Mutating an antibody Fv against a YolD-like protein from Brevibacillus

The target, a YolD-like family protein or possibly one domain of it: MTSRIENPFSMRFVLPEQRELYLQMKQDDKLVPMPSLDQDELDSFHYMIRDSAREDYAIAVSWWEPAKEERGNICTIWGVVRWIDQNGRRIKVVNDEESLWIYMEQITNVQS

The starting Fv: VH: EVKLVESGPELKKPGETVKISCKASGFTFKDSRMNWVKQAPGKGLKWMGWIDAVDGETTYADDFKGRFAFSLETSASTAYLQINNLKNEDTATYFCAREDSKDYALDYWGQGTTLTVSS VL: DIVMTQAPATLSVTPGDRVSLSCRASQSLGTILYWYQQKSHESPRLLLKYASELASGIPSRFSGSGSGSDFTLTINSVEPEDVGMYYCQNNNGGLNTFGGGTKLEIK

Modelled complex:
């Protein structure tokens, strides 16, 4: 017996178009505005980024990517900072599966 | 012991192609960007670009966009410089150099490959 | 596009002299500046990192100073083995640029 609270689309008469709208709304609900960081947080993240690059240890780097209207996704990669592009203000993070550039202005969190 | 050993001297004619190799040992190849540097006879050092050994990403200096291609053979810890449609002005010594990810210095250099292009 | 200008083009000295080689950049580099020595018919050798940090195995008579756009390589007491070309180089966002070089020779 399906609860009305848990899945409103279990009803027999849901059209495919209504289901697509519901799923799109669920995806949009996950979007967040660009997080605001204070200077102490930025300084701490920049230190850990440089330290990972120097000492070859992995860190979790989270960044915000715009998606829809002033909102976006928080993405995370676990890896070593291999390269810092000092004038482009981006870093290359590497793990066994992938490598990618992340712009420093988009970074929202760094954890060791 | 870090070593970069380049392939031997080349004598070519205009219009031909050359492929210069740079074999690395003594370090983790994937941790480096392999740079290429041209030195024409009696001239200074001219940076050509690099290839990132972790993923094959390349960057070329403006004067070297076109006839020049960097590539890797990661299983052999080897970087390659290919020059197509050779010209007399390509006569030079070509160095490979390791860019270390810790300090970005070009800290180890190959012995250089002398290329002579003459009609 | 960064332009690196080295002066003088040639420096003729006597062993024991204190000499200074200039490298100027067209824009501020902070301290992201490297120095290389190239002896005749040899590969370049790294001398200094980050404007002033001696590379491994480099004699202490070599020193570097400067930040921003003006940099100096100093050899406190030149030895005959120091003959060769000296290049400054910067890394700007992954783009490397060499200066034109200074030739050091013994009189």

The modelled site centred on the target's strands, where Trp83 lay among Arg82, Lys92, Val94 and Trp101, and extended to loop residues such as Asp56 and Gln86. Antibody residues carry H: or L: for the heavy or light chain, numbered sequentially along each; unprefixed residues are the target's. Every structure and binding effect here was computed, not measured. Each round mutated the best design so far, the parent sequence.

Round 1. H:E99M replaced a CDR-H3 glutamate that rested against Trp83. The mutation appeared to impair predicted binding severely, and no reliable pose emerged. Methionine ordinarily suits an aromatic neighbour, so the Trp83 contact alone did not explain this.

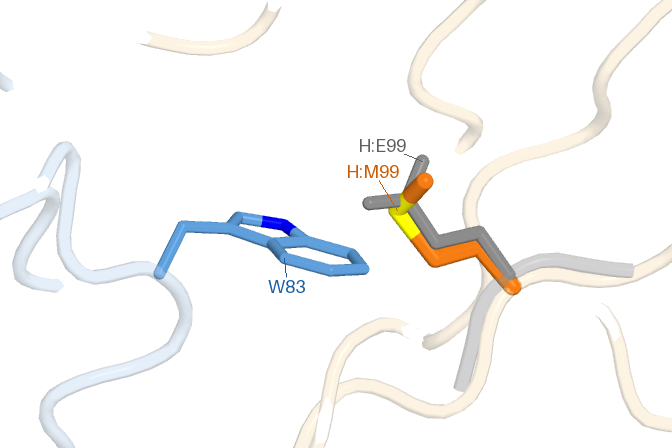
H:E99M beside Trp83, overlaid on the parent pose, with the old side chain gray, the new one orange and the target blue. Dashes in these pictures mark polar contacts in a single prediction; the text follows the consensus of the predictions, so the two can differ.

Round 2. H:S101G/H:Y104L/L:G93Q changed a serine lying against Arg82 and Trp83, a tyrosine that touched Trp83 and hydrogen-bonded to the Ile84 backbone, and a glycine grazing Asp85 to Asn87. The predicted interface was far worse than the parent's, with no dependable placement. Leucine cannot make the tyrosine's hydrogen bond, though any of the three could have been responsible.

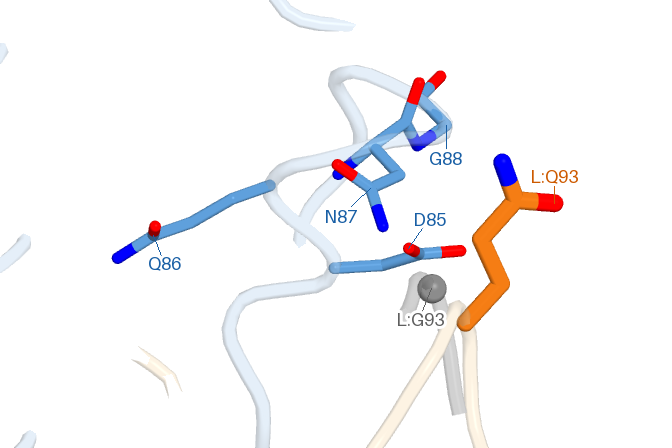
L:G93Q near Asp85, Gln86 and Asn87.

Round 3. H:D52A/H:E57F/L:G93H altered that glycine and two CDR-H2 acids salt-bridged to Lys92; H:Asp52 also hydrogen-bonded to Trp83, and H:Glu57 to Trp101. This variant was predicted to be a much weaker binder than the parent sequence. Its position was uncertain, plausibly because Lys92 had lost two charge partners.

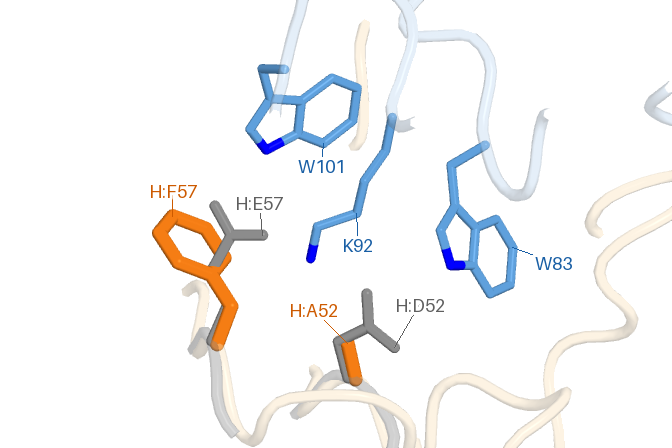
H:E57F and H:D52A with Trp83, Lys92 and Trp101, overlaid on the parent pose.

Round 4. H:E99R reversed the charge of the glutamate beside Trp83. It appeared highly detrimental to modelled binding and gave no trustworthy complex. Arginine may have been repelled by Arg82, but neutral methionine had also fared badly, suggesting that the glutamate itself mattered.

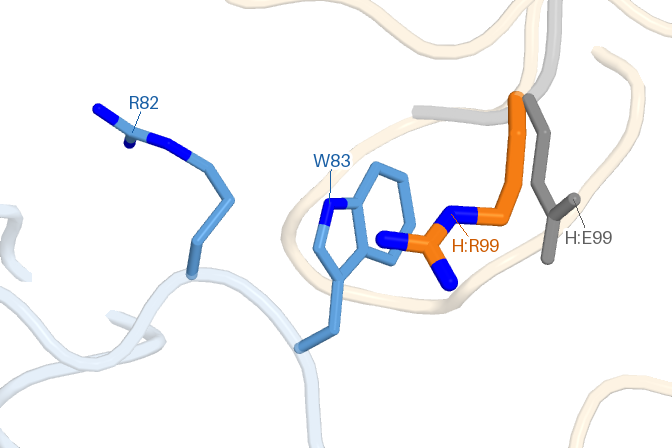
H:E99R with Arg82 and Trp83, overlaid on the parent pose.

Round 5. H:R33I/H:D100N/L:G93D changed a CDR-H1 arginine lying against Trp83, an aspartate that only brushed it, and the light-chain glycine. Predicted recognition of the target was far poorer, and the pose was unresolved. Arginine's flat, charged tip suits a tryptophan ring in a way isoleucine cannot copy, but that loss was not tested alone.

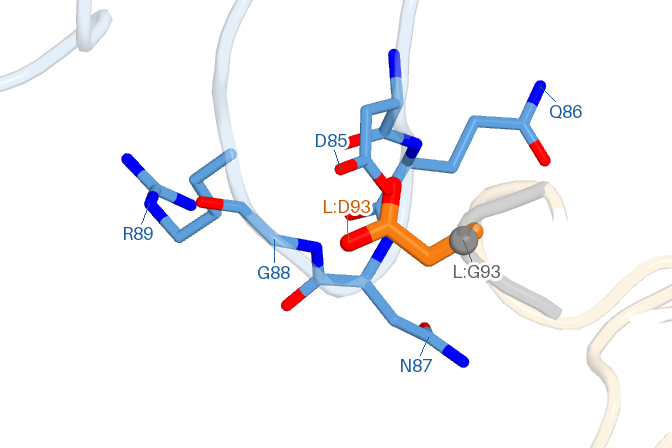
L:G93D by the loop from Asp85 to Arg89, overlaid on the parent pose.

Round 6. H:R33E/H:D52L/H:Y104L replaced three neighbours of Trp83, which between them also held Lys92 and the Ile84 backbone. After these mutations, the binder was expected to bind far more loosely. No convincing pose remained, perhaps because so much of the tryptophan's surroundings changed at once.

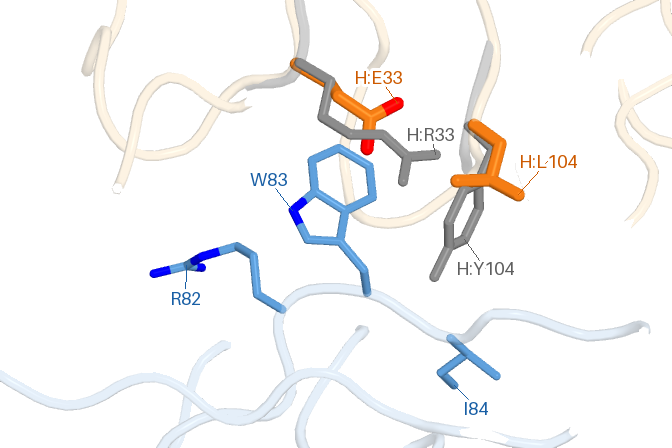
H:Y104L and H:R33E with Arg82, Trp83 and Ile84, overlaid on the parent pose.

Round 7. H:D31S/H:R33Y exchanged the aspartate salt-bridged to Arg82 and the arginine on Trp83. The pair appeared to impair predicted binding greatly, leaving the placement unsettled. Serine could not supply the charge, and tyrosine may have fitted poorly; the two effects were inseparable.

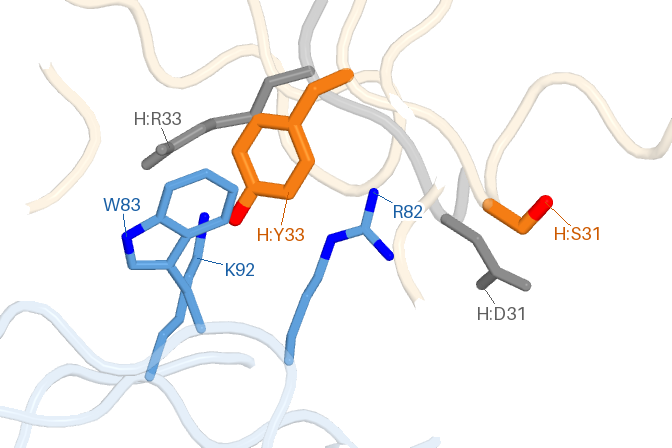
H:R33Y and H:D31S with Arg82, Trp83 and Lys92.

Round 8. H:Y104R changed only the tyrosine touching Trp83 and the Ile84 backbone. The computed interface was much worse than the parent's and lacked a credible pose. Although arginine can donate hydrogen bonds, it probably could not reproduce the rigid ring's fit.

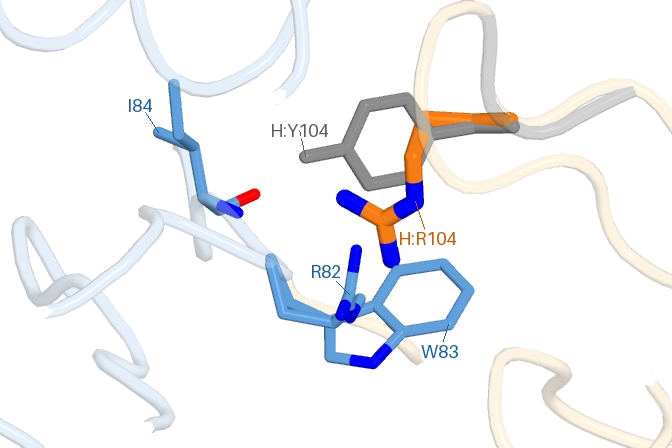
H:Y104R with Arg82, Trp83 and Ile84, overlaid on the parent pose.

Round 9. H:D31S/H:V54L/L:L33V changed the partner of Arg82, a valine against Val94, and a leucine with no consistent target contact. The variant was modelled as a far weaker binder, without a secure pose. Sharing H:D31S with round 7 made the Arg82 salt bridge a suspect, though an unproven one.

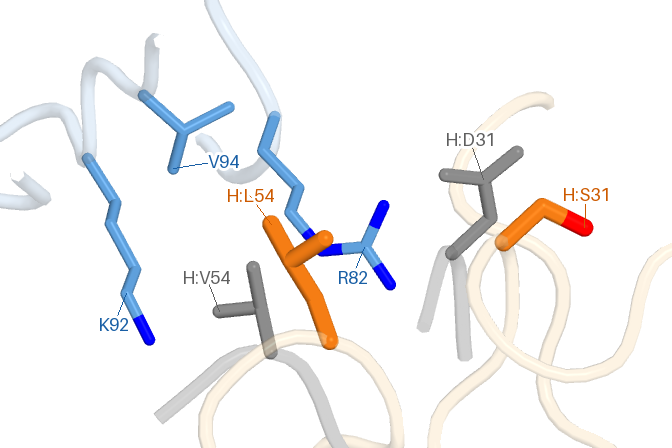
H:V54L and H:D31S with Arg82, Lys92 and Val94.

Round 10. H:E99A trimmed the glutamate on Trp83 to a methyl group. This appeared strongly detrimental to predicted binding, and the Fv could not be placed reliably. With small, hydrophobic and basic replacements all disfavoured, I inferred that the acid might help organise the binding loops.

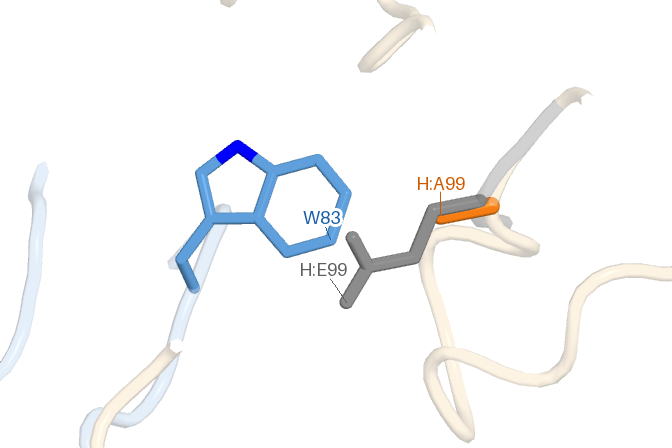
H:E99A beside Trp83, overlaid on the parent pose.

Round 11. H:D52E/H:S101R lengthened the acid contacting Trp83 and Lys92 and enlarged the serine against Arg82 and Trp83. Modelled recognition was much poorer, with no clear pose. The longer acid may have been misaligned, or the arginine crowded and repelled by Arg82.

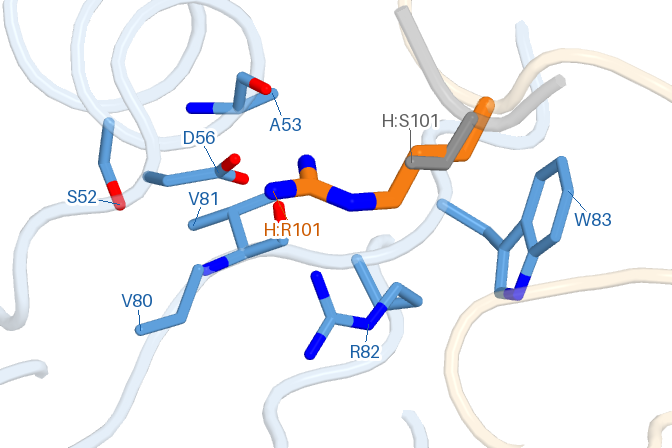
H:S101R with Asp56, Arg82 and Trp83, overlaid on the parent pose.

Round 12. H:V54Y put an aromatic ring in place of the CDR-H2 valine touching Val94. After H:V54Y, the binder was predicted to bind more tightly, and this became the parent sequence. The tyrosine kept Val94, reached Ser99 and hydrogen-bonded to the Asn95 backbone. That extra reach apparently outweighed the loss of the hydrogen bond from H:Asp52 to Trp83.

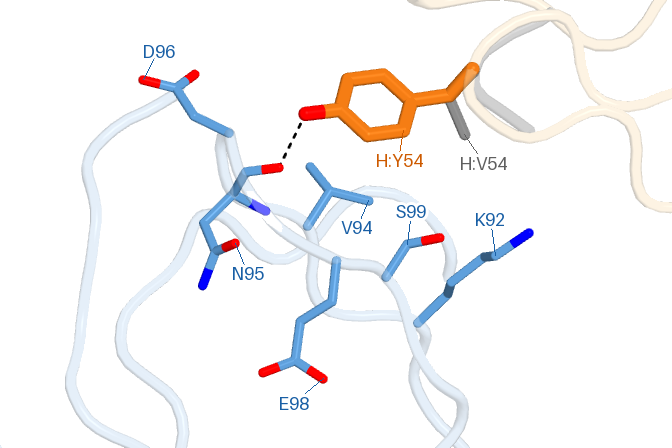
H:V54Y with Val94, Asn95 and Ser99.

Round 13. H:K102N replaced a lysine that salt-bridged Asp56 and hydrogen-bonded to the backbone of Ala53 and Arg54, while sitting near the like charge of Arg82. The mutation appeared to impair predicted binding sharply, and no firm pose was found. Short, neutral asparagine probably could not hold this patch, a loss exceeding any relief from repulsion.

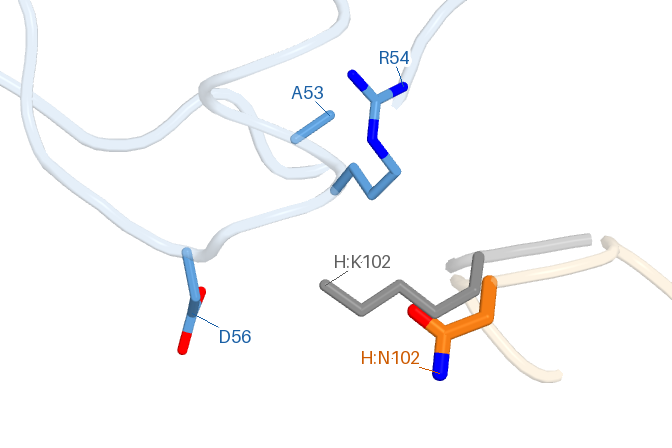
H:K102N with Ala53, Arg54 and Asp56.

Round 14. H:E57Y/H:Y104F/L:G93D changed the acid bridging Lys92 and Trp101, the tyrosine bonded to Ile84, and the glycine skimming the Asn87 loop. The predicted interface was far worse than the parent's, its geometry uncertain. Losing the acid's charge or the tyrosine's hydroxyl could each have explained it.

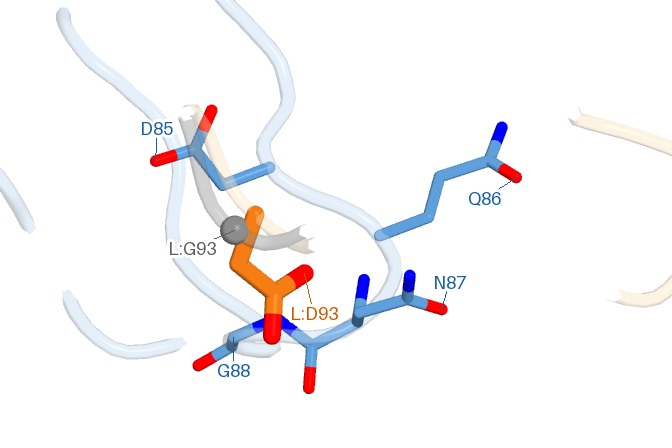
L:G93D near Asp85, Gln86 and Asn87, overlaid on the parent pose.

Round 15. H:D100N/H:S101N/L:G93A altered the aspartate brushing Trp83, the serine against Arg82 and Trp83, and the same glycine. This variant was predicted to be a stronger binder and was carried forward. H:Asn101 kept Trp83 and hydrogen-bonded to the Arg82 backbone, while H:Asn100 and L:Ala93 stayed peripheral. Elsewhere, H:Tyr54 traded Ser99 for Arg82, L:Ile32 gained contact with Gln86, and H:Lys102 lost its bond to Arg54. The new backbone bond may have helped, but no mutation could be credited individually.

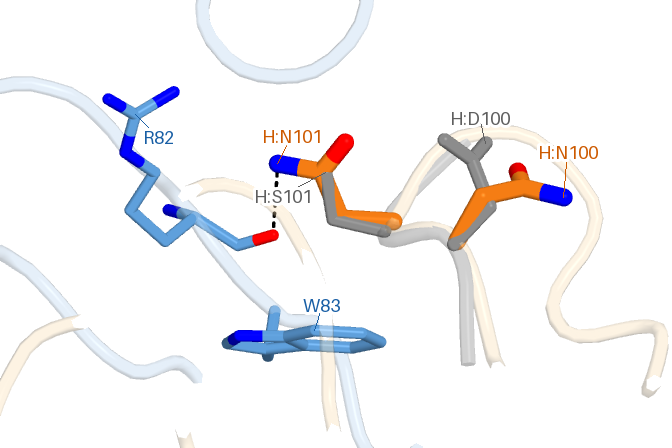
H:S101N and H:D100N with Arg82 and Trp83.

Round 16. H:N101S/L:A93D restored serine where asparagine had bonded to Arg82, and replaced the alanine at the fringe of the Asn87 loop. The pair appeared beneficial to predicted binding and gave the next parent sequence. L:Asp93 salt-bridged Arg89 and hydrogen-bonded to the Asn87 side chain and the backbone of Gln86 and Asn87, despite lying against the like-charged Asp85. H:Ser101 again rested on Arg82 and Trp83, H:Tyr54 returned from Arg82 to Ser99, and H:Lys102 regained Arg54. The aspartate's network was the likeliest reason, though it was not isolated. In rounds 5 and 14, accompanying mutations had presumably masked its value.

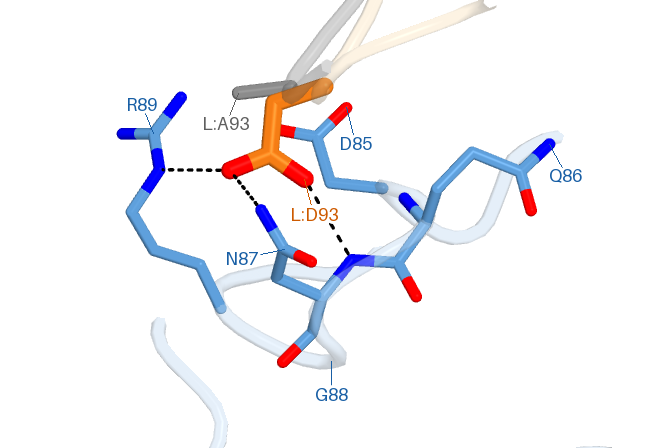
L:A93D with Asp85, Gln86, Asn87 and Arg89.

Round 17. H:Y104V shrank the tyrosine contacting Trp83 and the Ile84 backbone. Predicted recognition of the target was poorer, so the parent sequence stayed. Valine still touched Trp83 but made no bond to Ile84. Together with the earlier replacements, this suggested that the position needed both ring and hydroxyl.

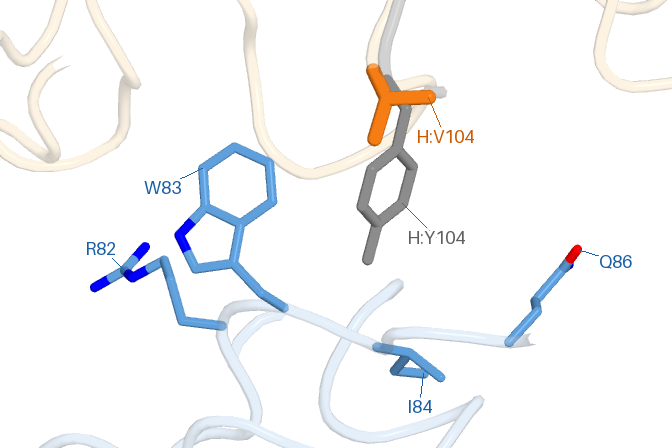
H:Y104V with Trp83 and Ile84.

Round 18. H:R33G/H:D52S/H:S101E replaced the arginine on Trp83, an acid paired with Lys92, and the serine against Arg82 and Trp83. After these mutations, the binder was expected to bind much more loosely, and its pose was indeterminate. Stripping support from both Trp83 and Lys92 was a plausible cause, although the larger glutamate might also have interfered.

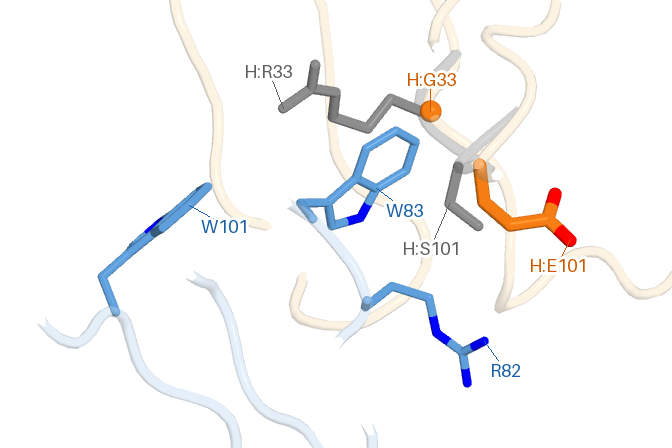
H:S101E and H:R33G with Arg82, Trp83 and Trp101, overlaid on the parent pose.

The best design came from round 16 and differed from the start by H:V54Y/H:D100N/L:G93D. Its predicted binding was far better than the starting Fv's, with a confidently modelled interface.

Its sequence: VH: EVKLVESGPELKKPGETVKISCKASGFTFKDSRMNWVKQAPGKGLKWMGWIDAYDGETTYADDFKGRFAFSLETSASTAYLQINNLKNEDTATYFCARENSKDYALDYWGQGTTLTVSS VL: DIVMTQAPATLSVTPGDRVSLSCRASQSLGTILYWYQQKSHESPRLLLKYASELASGIPSRFSGSGSGSDFTLTINSVEPEDVGMYYCQNNNDGLNTFGGGTKLEIK

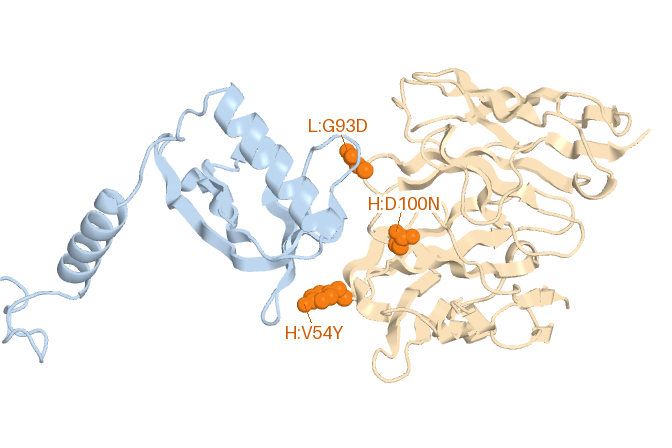
The whole final complex, with the target pale blue, the binder pale orange and the side chains that differ from the start as orange spheres.

What did this target want? The predictions favoured surrounding Trp83 with H:Arg33, H:Glu99, H:Tyr104 and a compact polar residue, serine or asparagine, at H:101. They favoured matched charges around that centre: H:Asp31 for Arg82, H:Asp52, H:Asp55 and H:Glu57 for Lys92, and H:Lys102 for Asp56. At the edges, they favoured tyrosine at H:54, reaching past Val94 to the Asn95 backbone, and aspartate at L:93, engaging Asn87 and Arg89. H:Asn100 was retained without a clear role.

Single mutations argued most directly against replacing H:Glu99, H:Lys102 or H:Tyr104. The cases for H:Asp31, H:Arg33, H:Asp52, H:Glu57, H:Ser101 and L:Asp93 rested on combined mutations, and H:Asp55 was never varied. Overall, the predictions favoured adding hydrogen bonds at the rim and avoiding swaps that removed the central charges or put hydrophobic side chains in place of polar contacts.